The site on this target, the cobalamin biosynthesis protein CbiX from an unclassified Spirochaetota bacterium, poses a mixed chemical problem. Nonpolar side chains on a helix and a neighbouring strand lie among charged residues and exposed backbone groups, so a binder must cover a greasy surface while accommodating its polar surroundings.

Target sequence: MVIPGPDGCGDFLLYGGDMERGLLVVGHGSRSEDAVAVFRQIVEEVRSRGAFAYVEGAHMELAEPGIEETVKLLAEKNVNEIIIAPYFLYEGVHLKKDIPDIMAQLVSDYPDIEFRMAKPIGFEPVLADILLKRVSEITV

Starting binder, a 76-residue minibinder: GLADMMTALFRLFRYMPKLEASGKYSIEQIVEIARREHAAIVADFRAEGPSPQELADADEISEGFERVLERMLAAQ

Backbone model:
Amino acid sequence: MVIPGPDGCGDFLLYGGDMERGLLVVGHGSRSEDAVAVFRQIVEEVRSRGAFAYVEGAHMELAEPGIEETVKLLAEKNVNEIIIAPYFLYEGVHLKKDIPDIMAQLVSDYPDIEFRMAKPIGFEPVLADILLKRVSEITV
Amino acid sequence: GLADMMTALFRLFRYMPKLEASGKYSIEQIVEIARREHAAIVADFRAEGPSPQELADADEISEGFERVLERMLAAQ
Repeated sequence: MVIPGPDGCGDFLLYGGDMERGLLVVGHGSRSEDAVAVFRQIVEEVRSRGAFAYVEGAHMELAEPGIEETVKLLAEKNVNEIIIAPYFLYEGVHLKKDIPDIMAQLVSDYPDIEFRMAKPIGFEPVLADILLKRVSEITV
Repeated sequence: GLADMMTALFRLFRYMPKLEASGKYSIEQIVEIARREHAAIVADFRAEGPSPQELADADEISEGFERVLERMLAAQ
């Protein structure tokens, strides 16, 4: 559900209002430097597509930067909306239980920013294509 | 879906301090309003026919949401 813009549309002529959005790509986090590096590559690929003016990656745990630090960076860009895009197929039980605490803290710290959640990756047919590609790369 | 449920929960959390600032509601009343709105959000989600895994995920998130509300009551 989307909250309607200001009534009367007088301020509708303000430039860039709806275009000032941040994208926060969230990964699980990992102690593995290789896993963190792969996550950073994904975030950079998303940024390079140019769909959002501001794209940052954050980890829920175990690696820097965390969510709080990264939302601060986005907020400093004076965005009015942050879309949270989960970069994971599935989530551990304790992480799901912790999400409402994180949400409450974000809203408390940034009352003028609208937060939205995108669907996690989940099932995408291209993932099967990627798996089969990796299989085909097996050498002698 | 679950993402829409999460966005609705964000909006609910954003709305609760506005209710408090109005001066018209006690914390107990605000929490009761939040519980009713949360139940409506869950009902809308369930009406979409989610998978068993999506239902389990929503249940875990709802448990966490209730814990946040309980902490708000206890802080008074």

All structures and binding effects described here are computed, not measured. Each mutant is made from, and compared with, the best design so far, called the reference. The binder meets the target through helices 1 and 3. Residues numbered up to 76 below are the binder's, and all higher numbers are the target's.

## Phe65 to Asn

Changing Phe65 to Asn in helix 3 makes predicted affinity fall sharply. The original ring rests on target Pro100, whereas the mutant cannot be docked reliably. A small polar amide is probably a poor cover for proline's nonpolar ring.

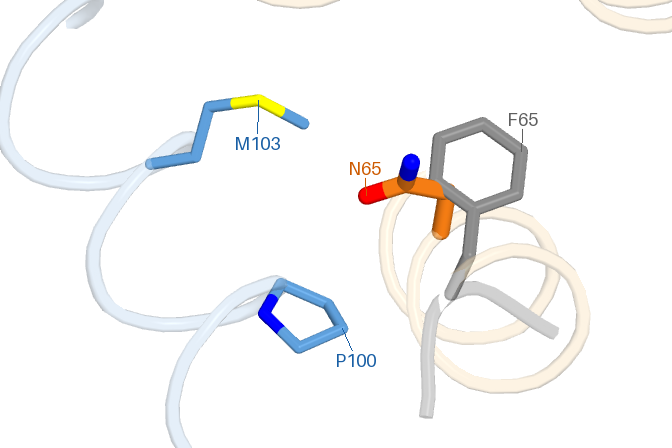
Phe65 to Asn beside target Pro100 and Met103, with the old side chain gray, the new one orange and target residues blue. The close-ups each come from a single predicted structure, whose polar contacts are dashed; the text goes by what most predictions agree on, which may be fewer bonds.

## Thr7 to Ile

The Thr7 to Ile mutant, in helix 1, underperforms in silico. Threonine lies against target Arg116 and hydrogen-bonds to the Met117 backbone. Isoleucine has no hydroxyl to offer this strand, which may explain why its binding pose is uncertain.

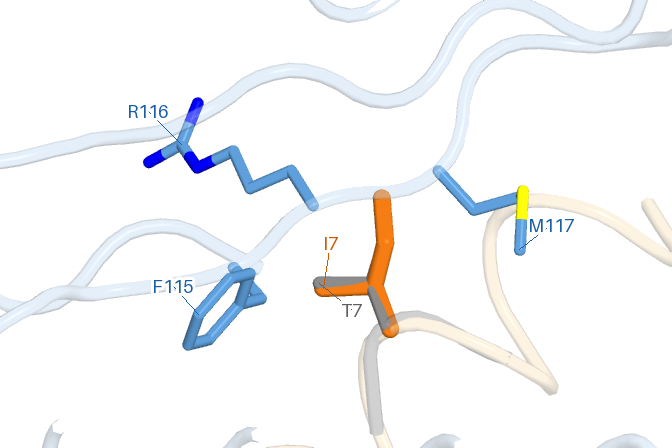
Thr7 to Ile, overlaid on the earlier pose, with target Phe115, Arg116 and Met117.

## Glu60 to Trp

Predicted affinity is essentially unchanged when Glu60 in helix 3 becomes Trp. Glutamate only grazes target Lys96 and Lys97, while the indole lies against Val93 and Lys97. Helix 1 both gains and loses contacts, including losing the Thr7 hydrogen bond, so the effects may cancel. The mutation is not kept.

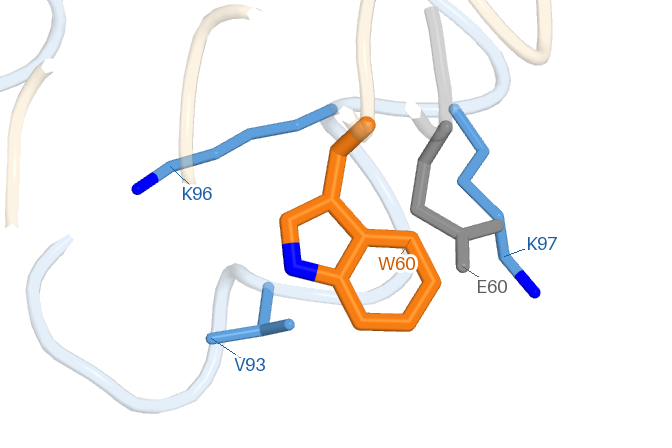
Glu60 to Trp with target Val93, Lys96 and Lys97.

## Val68 to Ser

With Val68 in helix 3 changed to Ser, the binder underperforms badly in silico. Valine contacts target Pro100 and Asp101, but the mutant has no dependable pose. Serine likely offers too little nonpolar surface to cover this part of the target helix.

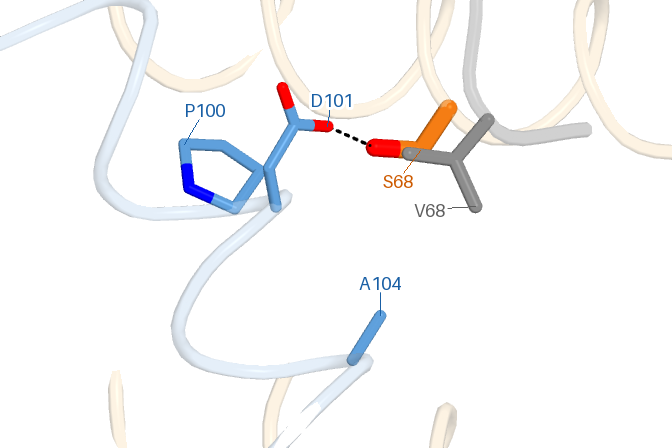
Val68 to Ser with target Pro100, Asp101 and Ala104.

## Gln53 to Glu

Predicted affinity rises with Gln53 to Glu in helix 3. Glutamine makes no lasting contact, whereas glutamate hydrogen-bonds to the backbone of target Phe123, plausibly because a carboxylate is a good acceptor for an exposed loop amide.

Elsewhere, Leu9 reaches target Met103 and Phe10 adds Arg116 and Met117, while the Thr7 hydrogen bond and the contacts of Ala3 with Lys119 and Met6 with Ile99 disappear. This mutant becomes the reference.

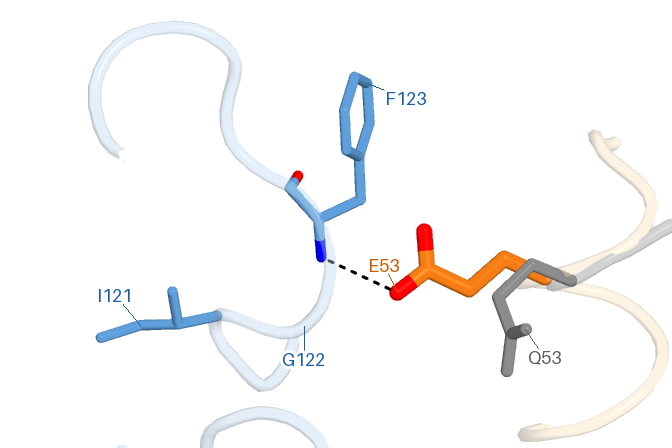
Gln53 to Glu, with the old binder overlaid on the new pose, near target Ile121, Gly122 and Phe123.

## Gly64 to Asn

Mutating Gly64 to Asn in helix 3 causes a large fall in predicted affinity. Glycine just brushes target Lys97 and Pro100, and no convincing complex emerges with asparagine. The helices may approach too closely here to admit this side chain.

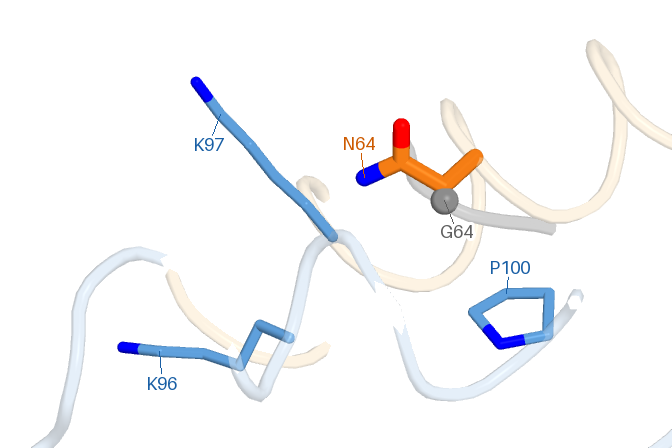
Gly64 to Asn with target Lys96, Lys97 and Pro100.

## Arg14 to Phe

Arg14 to Phe, in helix 1, underperforms by a wide margin in silico. Both side chains touch target Val107, but only arginine hydrogen-bonds to the Pro111 backbone and forms a salt bridge with Glu114. This loop edge appears to need hydrogen-bond donors, which a phenyl ring cannot supply.

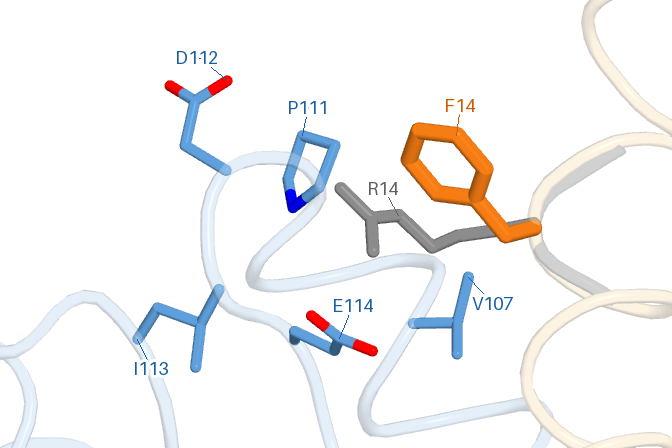
Arg14 to Phe with target Val107, Pro111, Asp112, Ile113 and Glu114.

## Phe10 to Met

Predicted affinity falls steeply when Phe10 in helix 1 becomes Met. The ring bridges the target's helix and strands, touching Ile84, Met103, Val107, Phe115, Arg116 and Met117. The mutant's placement is unresolved, suggesting that a slim, flexible chain cannot replace the broad ring.

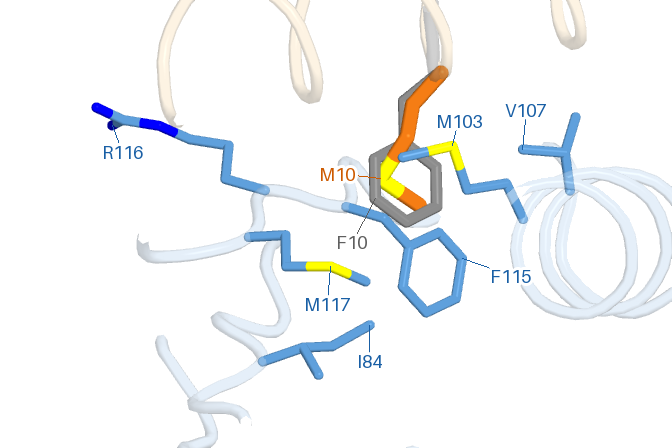
Phe10 to Met, overlaid on the earlier pose, with target Ile84, Met103, Val107, Phe115, Arg116 and Met117.

## Val68 to Tyr

The Val68 to Tyr mutant outperforms the reference in silico. The side chain's contact moves from target Pro100 and Asp101 to Ala104, a turn further along the helix. Alanine's small methyl group probably leaves room for a ring to lie over it. Taken with the serine result, this suggests that position 68 benefits from ample nonpolar surface.

Arg14 exchanges its Glu114 salt bridge for a hydrogen bond to the target's Ile113 backbone, and Ile61 reaches Ile99. Phe10 loses Ile84 and Phe13 loses Val107. The new reference carries both Glu53 and Tyr68.

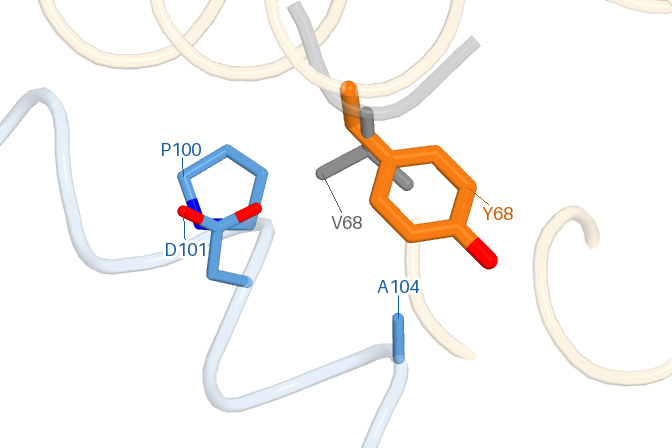
Val68 to Tyr with target Pro100, Asp101 and Ala104.

## Asp4 to Glu

Lengthening Asp4 to Glu in helix 1 makes predicted affinity fall markedly. Neither residue holds a contact with the target. Nearby, Ala3 and Thr7 gain contacts, while Leu2 loses target Lys119 and Phe10 loses Arg116 and Met117. These shifts do not clearly explain so large an effect.

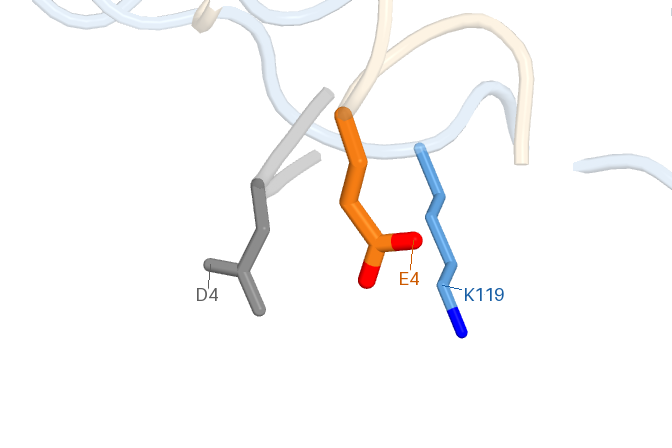
Asp4 to Glu near target Lys119.

## Asp57 to Glu

In helix 3, Asp57 to Glu underperforms in silico. Either acid lies against target Lys96 and forms a salt bridge with it, but the mutant loses the contacts of Leu2 with Lys119 and Ile61 with Ile99. The extra methylene may preserve the ion pair at the expense of the surrounding fit.

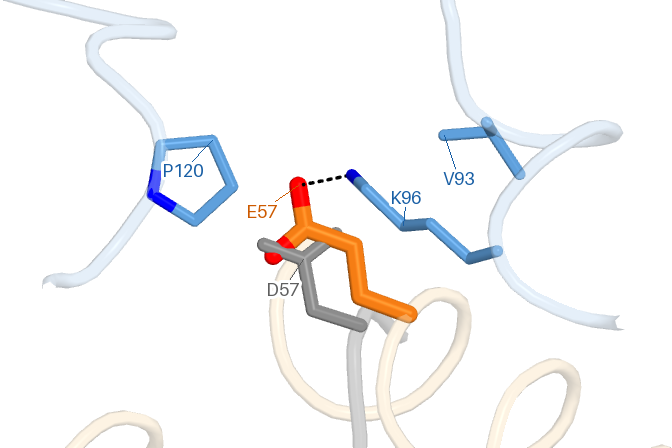
Asp57 to Glu with target Val93, Lys96 and Pro120.

## Arg67 to Glu

The charge reversal Arg67 to Glu, in helix 3, leaves predicted affinity about level. Arginine hardly reaches target Lys97, whereas glutamate lies against it and forms a salt bridge. However, Glu60 gives up its own bridge to Lys97 and shifts from Val93 toward His94 and the backbone of Leu95 and Lys96. The lysine seems merely to change partners, and the reference is retained.

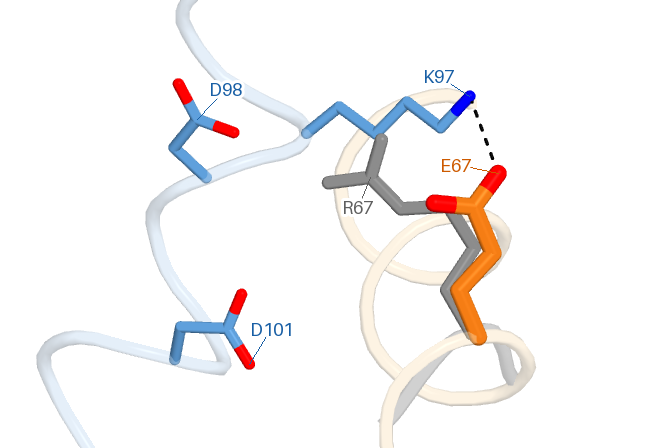
Arg67 to Glu with target Lys97, Asp98 and Asp101.

## Phe45 to Ala

Trimming Phe45 to Ala in helix 2 produces a mutant that greatly underperforms in silico. Neither side chain engages the target, yet Glu53 loses its hydrogen bond to target Phe123. The ring may support the binder's own fold and thereby position helix 3.

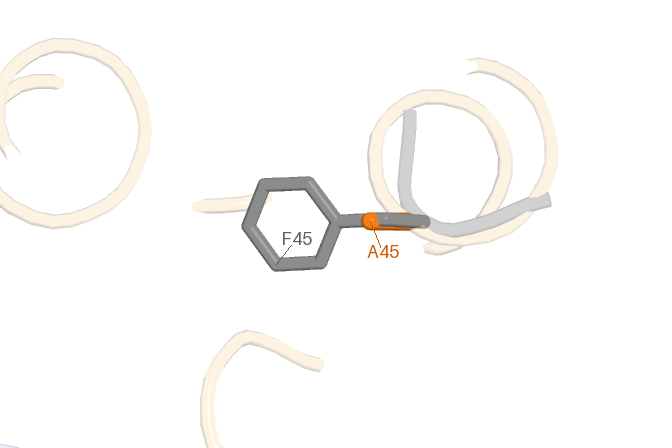
Phe45 to Ala, with no target residue close enough to be drawn.

## Phe10 to Leu

Phe10 to Leu brings a large fall in predicted affinity. Leucine keeps target Met103, Phe115 and Arg116 but misses Val107 and Met117. Glu53 also loses its hydrogen bond, although Met6 regains Ile99 and Arg14 regains Glu114. As with methionine, hydrophobicity without the ring's shape seems insufficient.

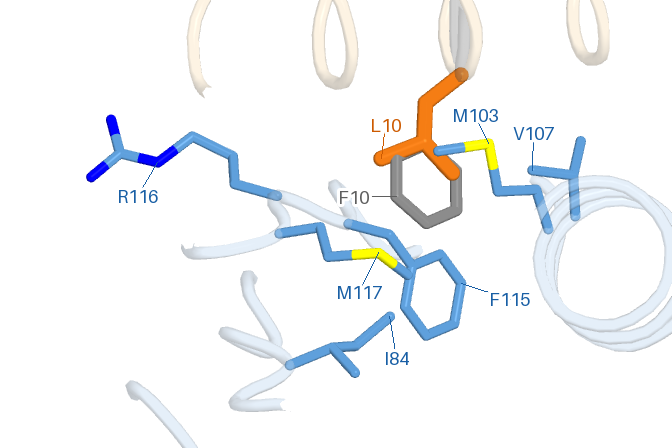
Phe10 to Leu with target Ile84, Met103, Val107, Phe115, Arg116 and Met117.

## Ile61 to Val

Predicted affinity falls when Ile61 in helix 3 is shortened to Val. Isoleucine spans target Lys96, Ile99 and Pro100, while valine touches Leu95 and Pro100. Helix 1 contacts also rearrange, and Arg14 loses its bond to Ile113. The missing carbon probably loosens the fit against the target helix.

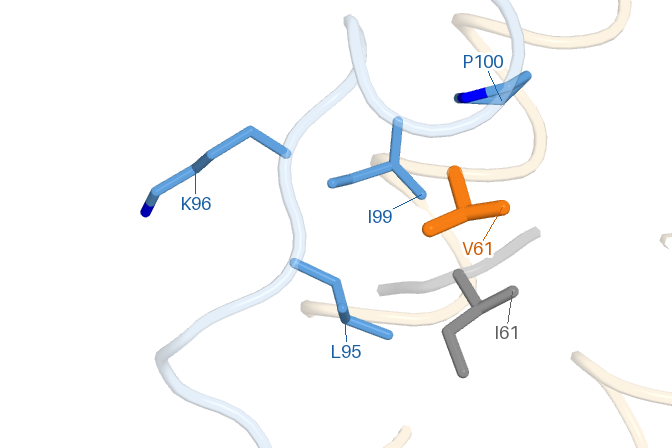
Ile61 to Val with target Leu95, Lys96, Ile99 and Pro100.

## Phe13 to Met

The helix 1 mutant Phe13 to Met underperforms severely in silico. Methionine retains the ring's contacts with target Pro100, Met103 and Ala104 and adds Val107, so local contacts do not explain the loss. Phe10 does lose Arg116 and Met117, hinting that the rigid ring helps to seat the whole helix.

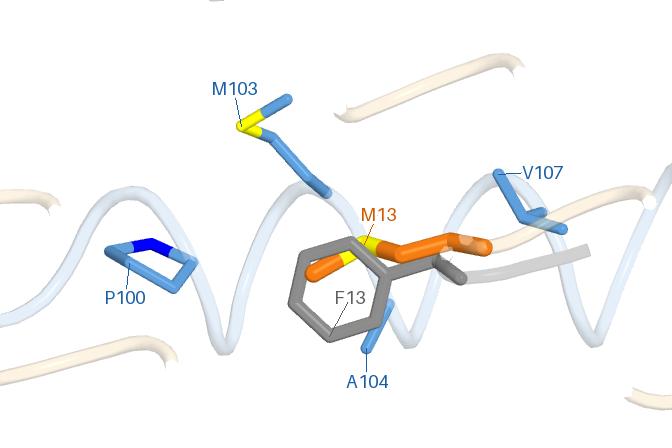
Phe13 to Met with target Pro100, Met103, Ala104 and Val107.

## Phe10 to Tyr

Adding a hydroxyl, Phe10 to Tyr, makes predicted affinity fall a long way. Tyrosine keeps target Met103, Val107 and Phe115 and hydrogen-bonds to the Ile113 backbone, but loses Arg116 and Met117. Arg14 no longer bonds to Ile113, and Glu60 loses its salt bridge. The hydroxyl may displace the ring while competing with Arg14 for the same backbone.

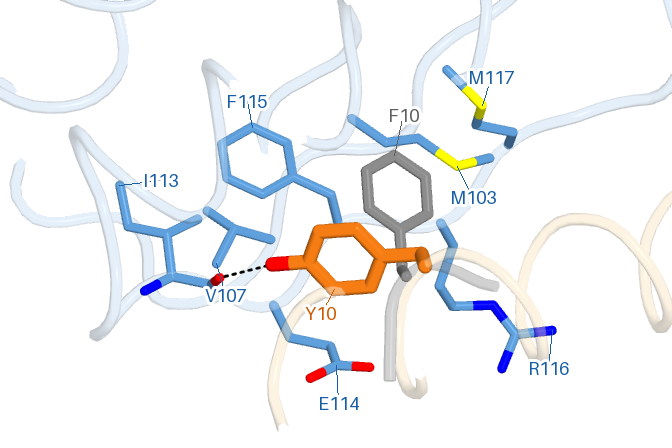
Phe10 to Tyr with target Met103, Val107, Ile113, Glu114, Phe115, Arg116 and Met117.

## Met6 to Val

With Met6 to Val in helix 1, the design strongly underperforms in silico. Both residues touch target Met103 and Met117. Thr7 gains strand contacts and Phe10 gains Ile84, but Phe10 loses Arg116 and Met117, and Leu2 loses Lys119. Short, branched valine may fill the space less well, and it is generally less suited to a helix.

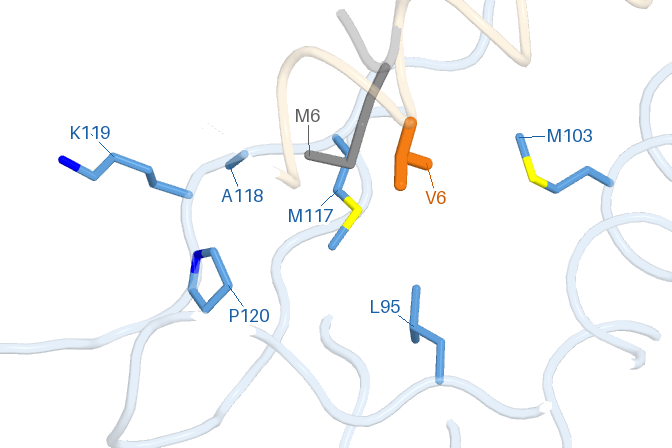
Met6 to Val with target Leu95, Met103, Met117, Ala118, Lys119 and Pro120.

## The final design and what the site asks for

The best design combines Gln53 to Glu with Val68 to Tyr. It far outperforms the starting binder in silico, and its interface is modelled with confidence.

Final sequence: GLADMMTALFRLFRYMPKLEASGKYSIEQIVEIARREHAAIVADFRAEGPSPEELADADEISEGFERYLERMLAAQ

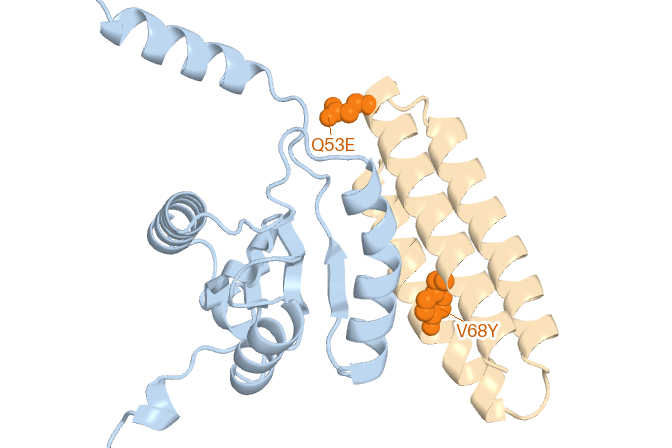
The final complex, with the target pale blue, the binder pale orange and side chains that differ from the start shown as orange spheres.

The predictions favor a closely fitted nonpolar centre. On binder helix 1, Phe10 covers the patch around target Met103, Val107 and Phe115, where Met, Leu and Tyr all fare much worse. Phe13 and the long chain of Met6 flank it. On helix 3, Ile61 and Phe65 meet target Pro100, Tyr68 covers Ala104, and Gly64 appears to leave necessary clearance.

Around this centre, the predictions favor polar groups matched to the target's backbone: Glu53 at Phe123, and Arg14 at Pro111 and Ile113. The shorter acid, Asp57, is preferred opposite Lys96. Threonine is preferred to isoleucine at position 7, although its hydrogen bond is absent from the final model. Extra bulk at position 60 or another acid at 67 brings no computed benefit.

The changes to avoid, on these predictions, are shrinking the central nonpolar side chains or replacing them with small polar ones, crowding position 64, and removing the donors at position 14. Residues without target contacts also need care, since both Phe45 to Ala and Asp4 to Glu carry large predicted costs.